# Fitting a nanobody to a bacterial DNA polymerase beta

This site on a bacterial DNA polymerase beta poses a problem of mixed chemistry. Aspartates, helical arginines, nonpolar side chains and a serine-bearing loop share one surface, and a binder must cover it while compensating the polar groups it takes out of water. All structures and binding effects described here are computed, and none has been measured.

Target sequence: MTEKVLDSIVQQIIGRILSVVKPTQVLLFGSAARGNMGANSDIDLLVVVPNGVHRRRTTQNIYRNMLGVGFAADIVVVTEDDIESYRNVESSVIHPALTEGRIVYAA

Starting nanobody: EVQLVESGGGLVQAGESLRLSCAASGSLAGVLRVGWYRQPPGKQREGVAAISLDDQVYYAESVKGRFAISKANAKNTVYLQMNSLRPEDTAVYYCKVLIDFFMYWGQGTQVTVSS

The predicted pose of the binder on its target:
């Protein structure tokens, strides 16, 4: 997968996210952020939303709005408080998103 | 918090079937995605199949019609039924589970398909 194709896919997914919620930022992480893109690689996105946004309901609405995209995507919604609480938790995706990710949308 | 253990791999001839299992040490209720991935020899890991929220199912084009993903929440287990296997399906197969903002991977199970 080329960088241009990845950027197009990421922008499509961001459009689907924005129809549901206004995040403060979205970070690309995982293999795509490291430049290790293979066939059918997942696109891993951390969607940072303001405190007070209902994280679980927002996640459900985003996933329902992904129908027809045709790409496997891991979309993880966190609040700014979640970042403070979990940035150093090893099993959390928040840590690799903050240390290895790149911002692909900012409000 | 969740450990994943894959099983069911092995050596088979082309055209045969295998069923992979991924047993989770904890509940799979509320998962955002469960998926199977594979790493062929000398290649990067690639997606094979996934189940998302509301039971939306995704397959890589190369496995459509041959592989079927399912989950049994009562058994905390994810399955991959692999039919009509081909030598190019040879890989280490991994399961992945995304719960909340935690991503868990299994250690993998080897599948080798001889011609």
């Amino acid at each position: 997968m080329t960088e241009k194709v990845l950027d197009s896919i990421v922008q499509q997914i961001i459009g689907r996210i924005l129809s549901v919620v206004k995040p403060t930022q979205v970070l690309l992480f995982g293999s795509a952020a490291r430049g290790n893109m293979g066939a059918n690689s997942d696109i891993d996105l951390l969607v940072v939303v303001p405190n007070g946004v209902h994280r679980r309901r927002t996640t459900q609405n985003i996933y329902r709005n992904m129908l027809g995209v045709g790409f496997a995507a891991d979309i993880v919604v966190v609040t700014e408080d979640d970042i403070e609480s979990y940035r150093n938790v090893e099993s959390s995706v928040i840590h690799p998103a903050l240390t290895e990710g790149r911002i692909v949308y900012a409000a | 918090e969740v450990q994943l253990v894959e099983s069911g791999g092995g050596l088979v001839q082309a055209g045969e079937s295998l069923r992979l299992s991924c047993a989770a040490s904890g509940s799979l209720a509320g998962v955002l995605r469960v998926g199977w991935y594979r790493q062929p020899p000398g290649k990067q890991r690639e997606g094979v199949a996934a189940i998302s929220l509301d039971d939306q199912v995704y397959y890589a084009e190369s496995v459509k019609g041959r592989f079927a993903i399912s989950k049994a929440n009562a058994k905390n287990t994810v399955y991959l039924q692999m039919n009509s296997l081909r030598p190019e399906d040879t890989a280490v197969y991994y399961c992945k589970v995304l719960i909340d903002f935690f991503m868990y991977w299994g250690q993998g199970t080897q599948v080798t398909v001889s011609s």

Residues are numbered sequentially along each chain. Each design is compared with the parent sequence, meaning the best one so far.

## L98→N + M103→I

L98→N + M103→I, both in CDR3, is predicted to be deleterious. L98 lies against target D74 and V76, whereas asparagine only hydrogen-bonds to D74. Isoleucine keeps methionine's contact with target V93 but loses D74. The new hydrogen bond probably fails to repay the lost packing.

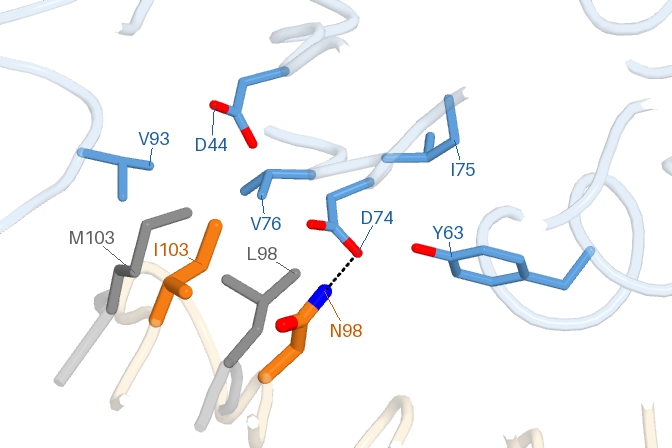
L98→N + M103→I near target D74, V76 and V93, with old side chains gray, new ones orange and target residues blue. Each close-up shows one of several predicted models, with close polar atoms joined by dashes; a bond that most other predictions lack is treated as absent in the text.

## L53→H + F101→W

L53→H + F101→W is expected to hurt. In CDR2, histidine retains target Q60 but gives up Y63. In CDR3, F101 nestles among target R55, V78, D82, Y86 and I94, with a main-chain hydrogen bond to V93. Tryptophan keeps all but V78, perhaps because its larger ring sits less deeply.

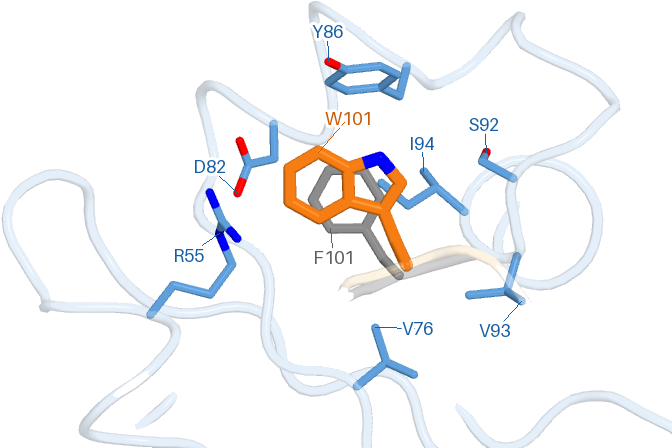
F101→W among target R55, D82, Y86 and I94.

## D100→V + F102→H

D100→V + F102→H is predicted to be severely damaging. In the parent sequence, D100 forms a salt bridge with target R55, and F102 rests on target Y86, S91 and S92. Valine cannot keep that bridge, but the complex is not modelled reliably enough to establish a cause.

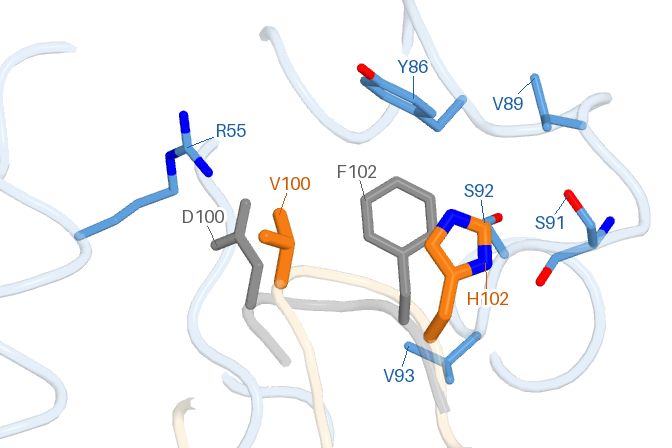
D100→V + F102→H near target R55, Y86, S91 and S92.

## L32→G + Y104→R

L32→G + Y104→R is predicted to be neutral and is not retained. In CDR1, leucine's contact with target T59 gives way to a glancing one with Y63, while neither residue at binder position 104 steadily engages the target. New salt bridges, from binder R33 and D100 to target D42 and R56 respectively, may offset the lost packing.

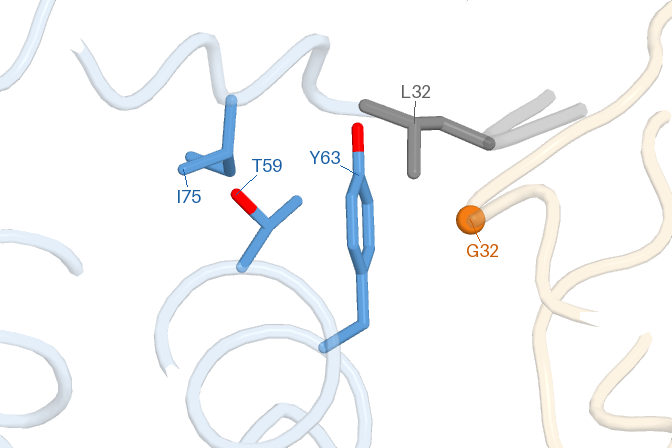
L32→G beside target T59 and Y63.

## F102→H + M103→V

With F102→H + M103→V, the nanobody is predicted to bind much more weakly. Histidine stays on target S91 and S92 but leaves Y86, and valine reaches target V93 but no longer D74. Trimming two adjacent contacts may loosen CDR3, though neither substitution can be blamed alone.

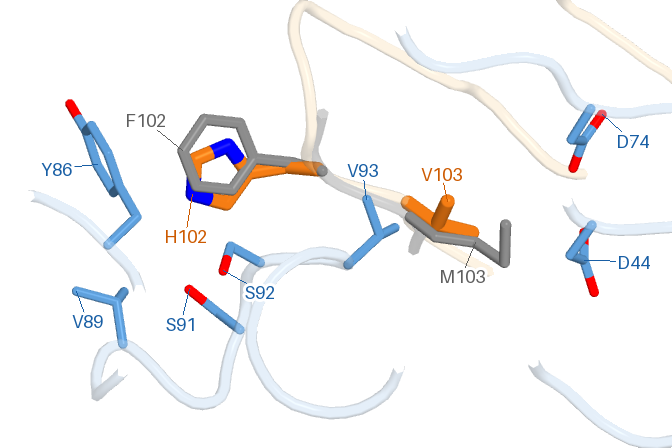
F102→H + M103→V near target D74, Y86, S91, S92 and V93.

## S52→D + F101→G

S52→D + F101→G is predicted to be strongly deleterious. Aspartate loses the contact that serine makes with target Y63. Glycine only grazes target V76, V78 and V93, and the main-chain hydrogen bond disappears. Emptying the pocket that held the phenyl ring is a likely cost.

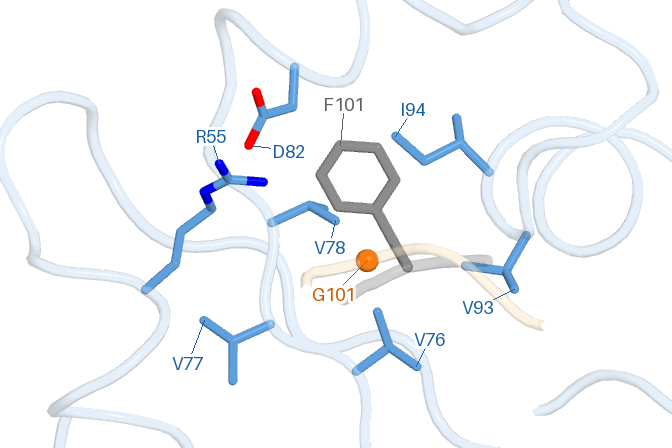
F101→G among target V76, V78, V93 and I94.

## L32→E + D54→G

L32→E + D54→G is predicted to be advantageous. Where leucine touched target T59, glutamate forms salt bridges with both R55 and R56, and the backbone of binder G30 gains a hydrogen bond to target R56. Glycine surrenders the bridge from binder D54 to target R64. A carboxylate between two arginines plausibly outweighs that loss. Both substitutions enter the parent sequence.

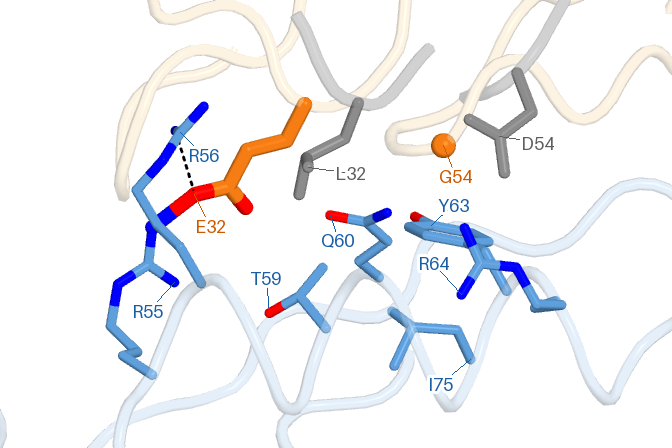
L32→E + D54→G alongside target R55, R56, T59 and R64.

## K96→L + F101→L

K96→L + F101→L is expected to hurt badly. In CDR3, K96 pairs with target D42 and D74, whereas leucine finds no lasting partner. L101 keeps much of the ring's packing, but the nanobody shifts and its E32 loses target R56. Removing a positive charge from between two aspartates is probably expensive.

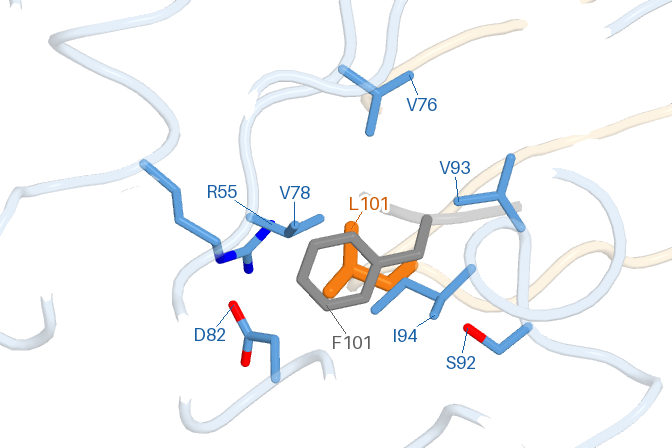
F101→L among target R55, V78, D82 and V93.

## E32→S + F102→L

Much weaker binding is predicted for E32→S + F102→L. Short, uncharged serine forfeits the salt bridges to target R55 and R56. F102 spans target Y86, V89, S91 and S92, of which leucine keeps only S92. Both losses may contribute.

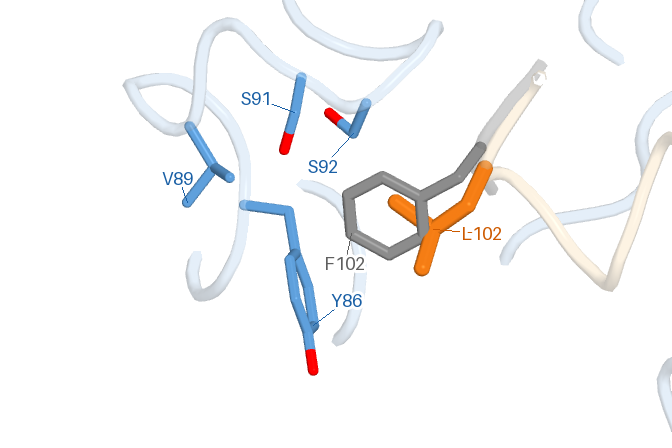
F102→L beside target Y86, V89, S91 and S92.

## S52→W + F101→S

S52→W + F101→S is predicted to be highly damaging. No dependable binding geometry emerges, so any explanation is conjecture. Tryptophan may crowd target Y63, where serine fitted, while S101 is probably too small and polar for the pocket at target V78 and I94.

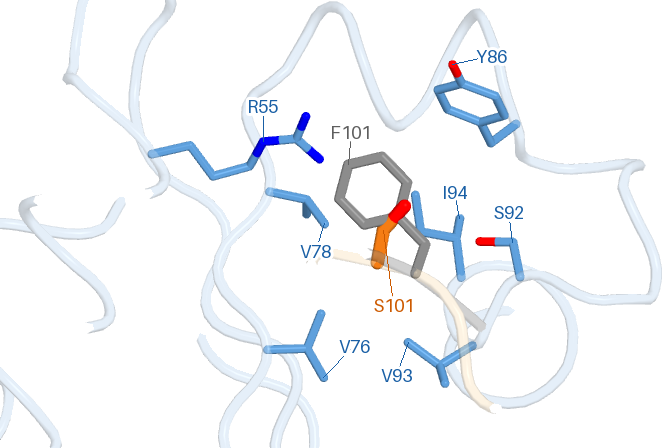
F101→S near target V78, Y86 and I94.

## Y58→F + F102→H

Y58→F + F102→H is predicted to be beneficial, and both substitutions are carried forward. In CDR2, the ring sheds its hydroxyl and remains against target F71 and A72. H102 gives up target Y86 and V89 but stays on S91 and S92, adding a hydrogen bond to S91. Binder M103 also gains target F29.

A polar ring plausibly suits the serine loop, although the gain cannot be assigned to either substitution. Histidine's earlier poor showings may reflect the accompanying D100→V and M103→V, or the different parent sequence.

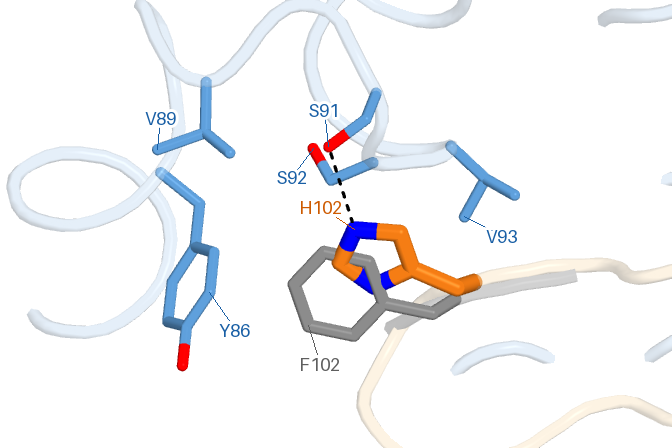
F102→H beside target Y86, V89, S91 and S92.

## G54→H + K96→R

G54→H + K96→R is predicted to be very deleterious. Histidine adds hydrogen bonds to target Q60 and R64, where glycine made almost no contact. Arginine, however, bridges only target D74, where lysine also held D42, and binder Y37 switches from target D42 to D74. The aspartates seem to need a charge in exactly the place that lysine puts it.

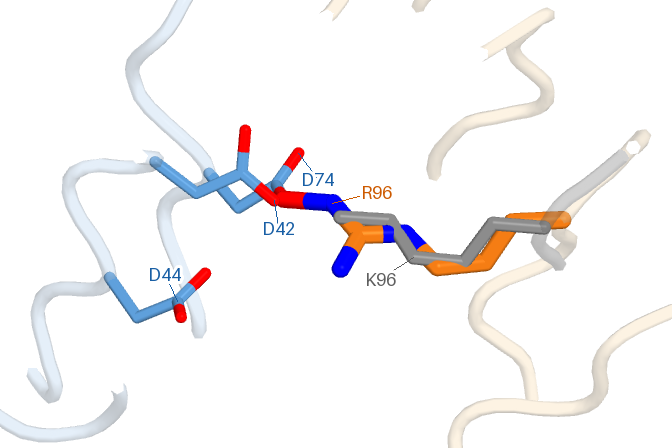
K96→R facing target D42, D44 and D74.

## L53→P + F101→R

The design carrying L53→P + F101→R is predicted to bind far more weakly. Proline trades contact with target R56 for Y63 and may constrain CDR2. R101 forms a salt bridge with target D82, but loses V76, V78 and I94 and approaches the positively charged R55. Repulsion and lost nonpolar contact likely outweigh the new ion pair.

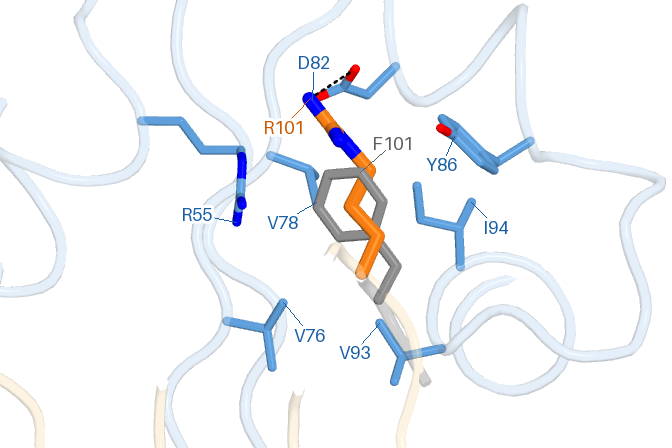
F101→R among target R55, V76, V78, D82 and I94.

## G54→D + F101→L

G54→D + F101→L is expected to hurt greatly. Aspartate restores the salt bridge to target R64. Leucine keeps the main-chain bond to target V93, but its packing shrinks to Y86 alone. This suggests that the pocket needs the ring's size and shape as well as its hydrophobicity.

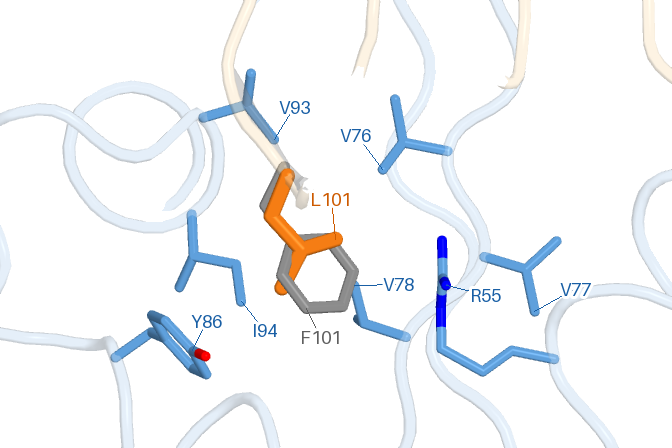
F101→L near target V78, Y86, V93 and I94.

## G30→V + H102→S

G30→V + H102→S is predicted to be damaging. Valine preserves glycine's backbone hydrogen bond to target R56. Serine loses histidine's hydrogen bond to target S91 and merely brushes that loop, so it may be too short to put its polarity to use.

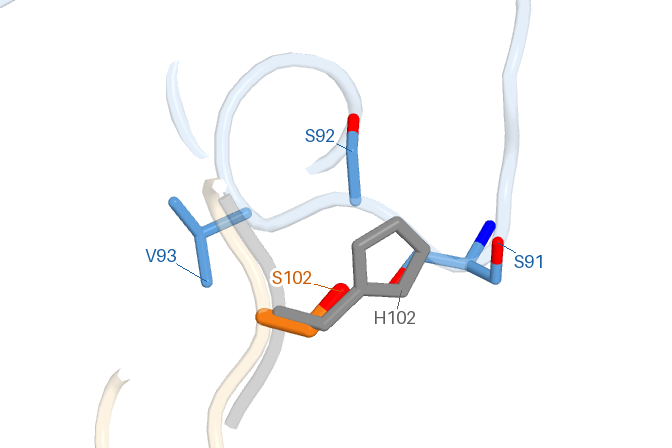
H102→S beside target S91, S92 and V93.

## E32→P + S52→K

E32→P + S52→K is predicted to be severely deleterious. The variant cannot be placed on the target with confidence. On chemical grounds, proline removes the partner of target R55 and R56, and lysine brings a long cation to the spot beside target Y63, on an already basic helix.

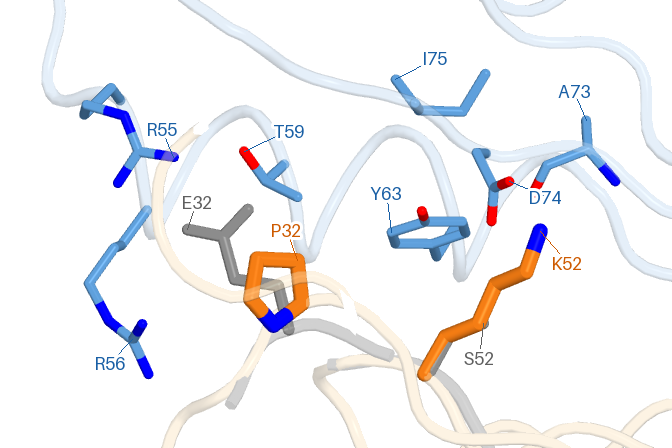
E32→P + S52→K, laid onto the parent sequence's pose, near target R55, R56 and Y63.

## A29→Y + E32→Q

With A29→Y + E32→Q, binding is predicted to be far weaker. Alanine scarcely reaches target R56, and tyrosine makes no persistent contact. Glutamine resembles glutamate in size but loses both salt bridges, only skimming target T59 and Y63. This points to the importance of the negative charge, although the tyrosine may have its own cost.

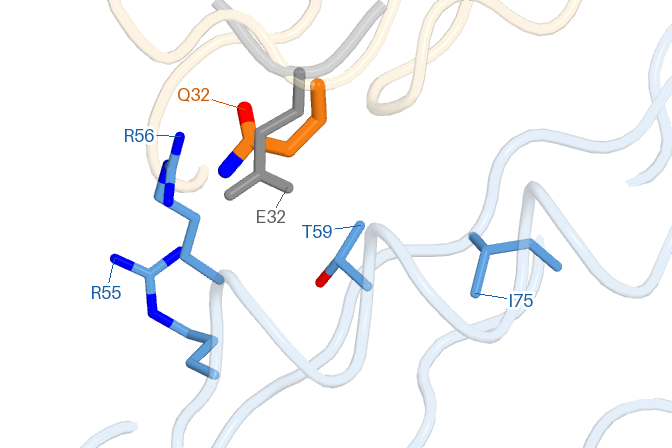
E32→Q near target R55, R56 and T59.

## E32→V + S52→F

E32→V + S52→F is expected to hurt severely. Valine abandons the target arginines, while phenylalanine extends serine's contact with target Y63 to T59 and Q60. The nanobody moves, and its framework residues Y37 and Q44 lose hydrogen bonds to target D42 and G38. The added packing apparently cannot replace these polar contacts.

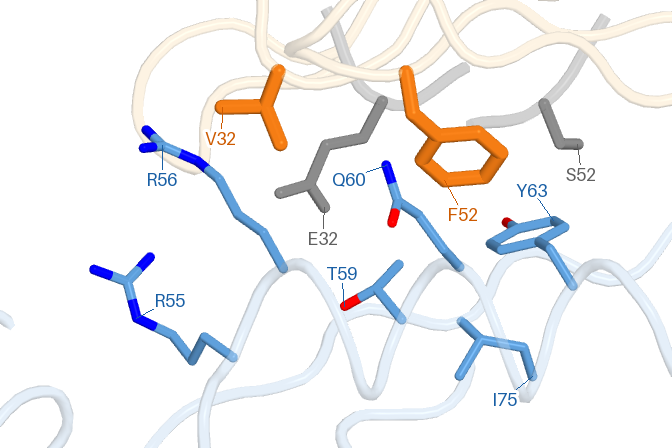
E32→V + S52→F alongside target R55, R56, T59, Q60 and Y63.

## L32→E + D54→G + Y58→F + F102→H

The best design combines these four substitutions and is predicted to bind much more tightly than the starting nanobody, through a confidently modelled interface.

Final nanobody: EVQLVESGGGLVQAGESLRLSCAASGSLAGVERVGWYRQPPGKQREGVAAISLGDQVFYAESVKGRFAISKANAKNTVYLQMNSLRPEDTAVYYCKVLIDFHMYWGQGTQVTVSS

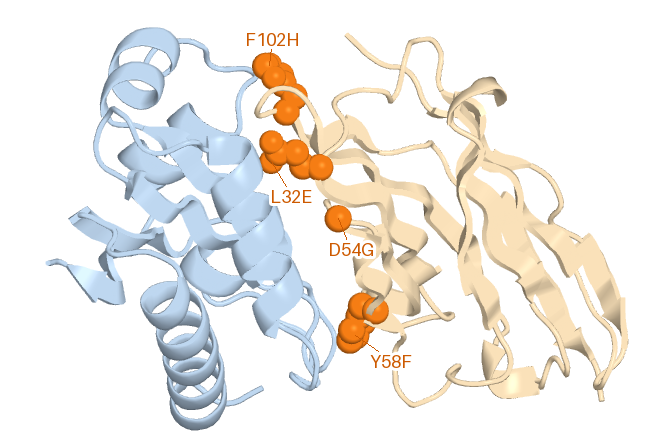
The final complex, with the target pale blue, the nanobody pale orange and side chains that differ from the start as orange spheres.

## What this target wants from a binder

The predictions favor two oppositely charged anchors on the binder. Glutamate at 32 meets target R55 and R56, while lysine at 96, supported by R33, meets target D42 and D74. They also favor phenylalanine at binder position 101, filling the pocket lined by target V76, V78, Y86 and I94 and bonding through its backbone to V93.

Around these anchors, the preferred binder offers a polar ring at 102 for target S91, phenylalanine at 58 for target F71 and A72, leucine at 98, methionine at 103, and small residues at 52 and 54. Its framework adds hydrogen bonds along the target loop from G38 to D42.

The predictions argue against neutralizing binder E32, replacing K96 even with arginine, putting bulk or charge at 52, or making 101 smaller, larger or charged. Because every substitution comes with a partner, these preferences are inferences. The recurring pattern is that a new peripheral contact does not make up for a disturbed anchor.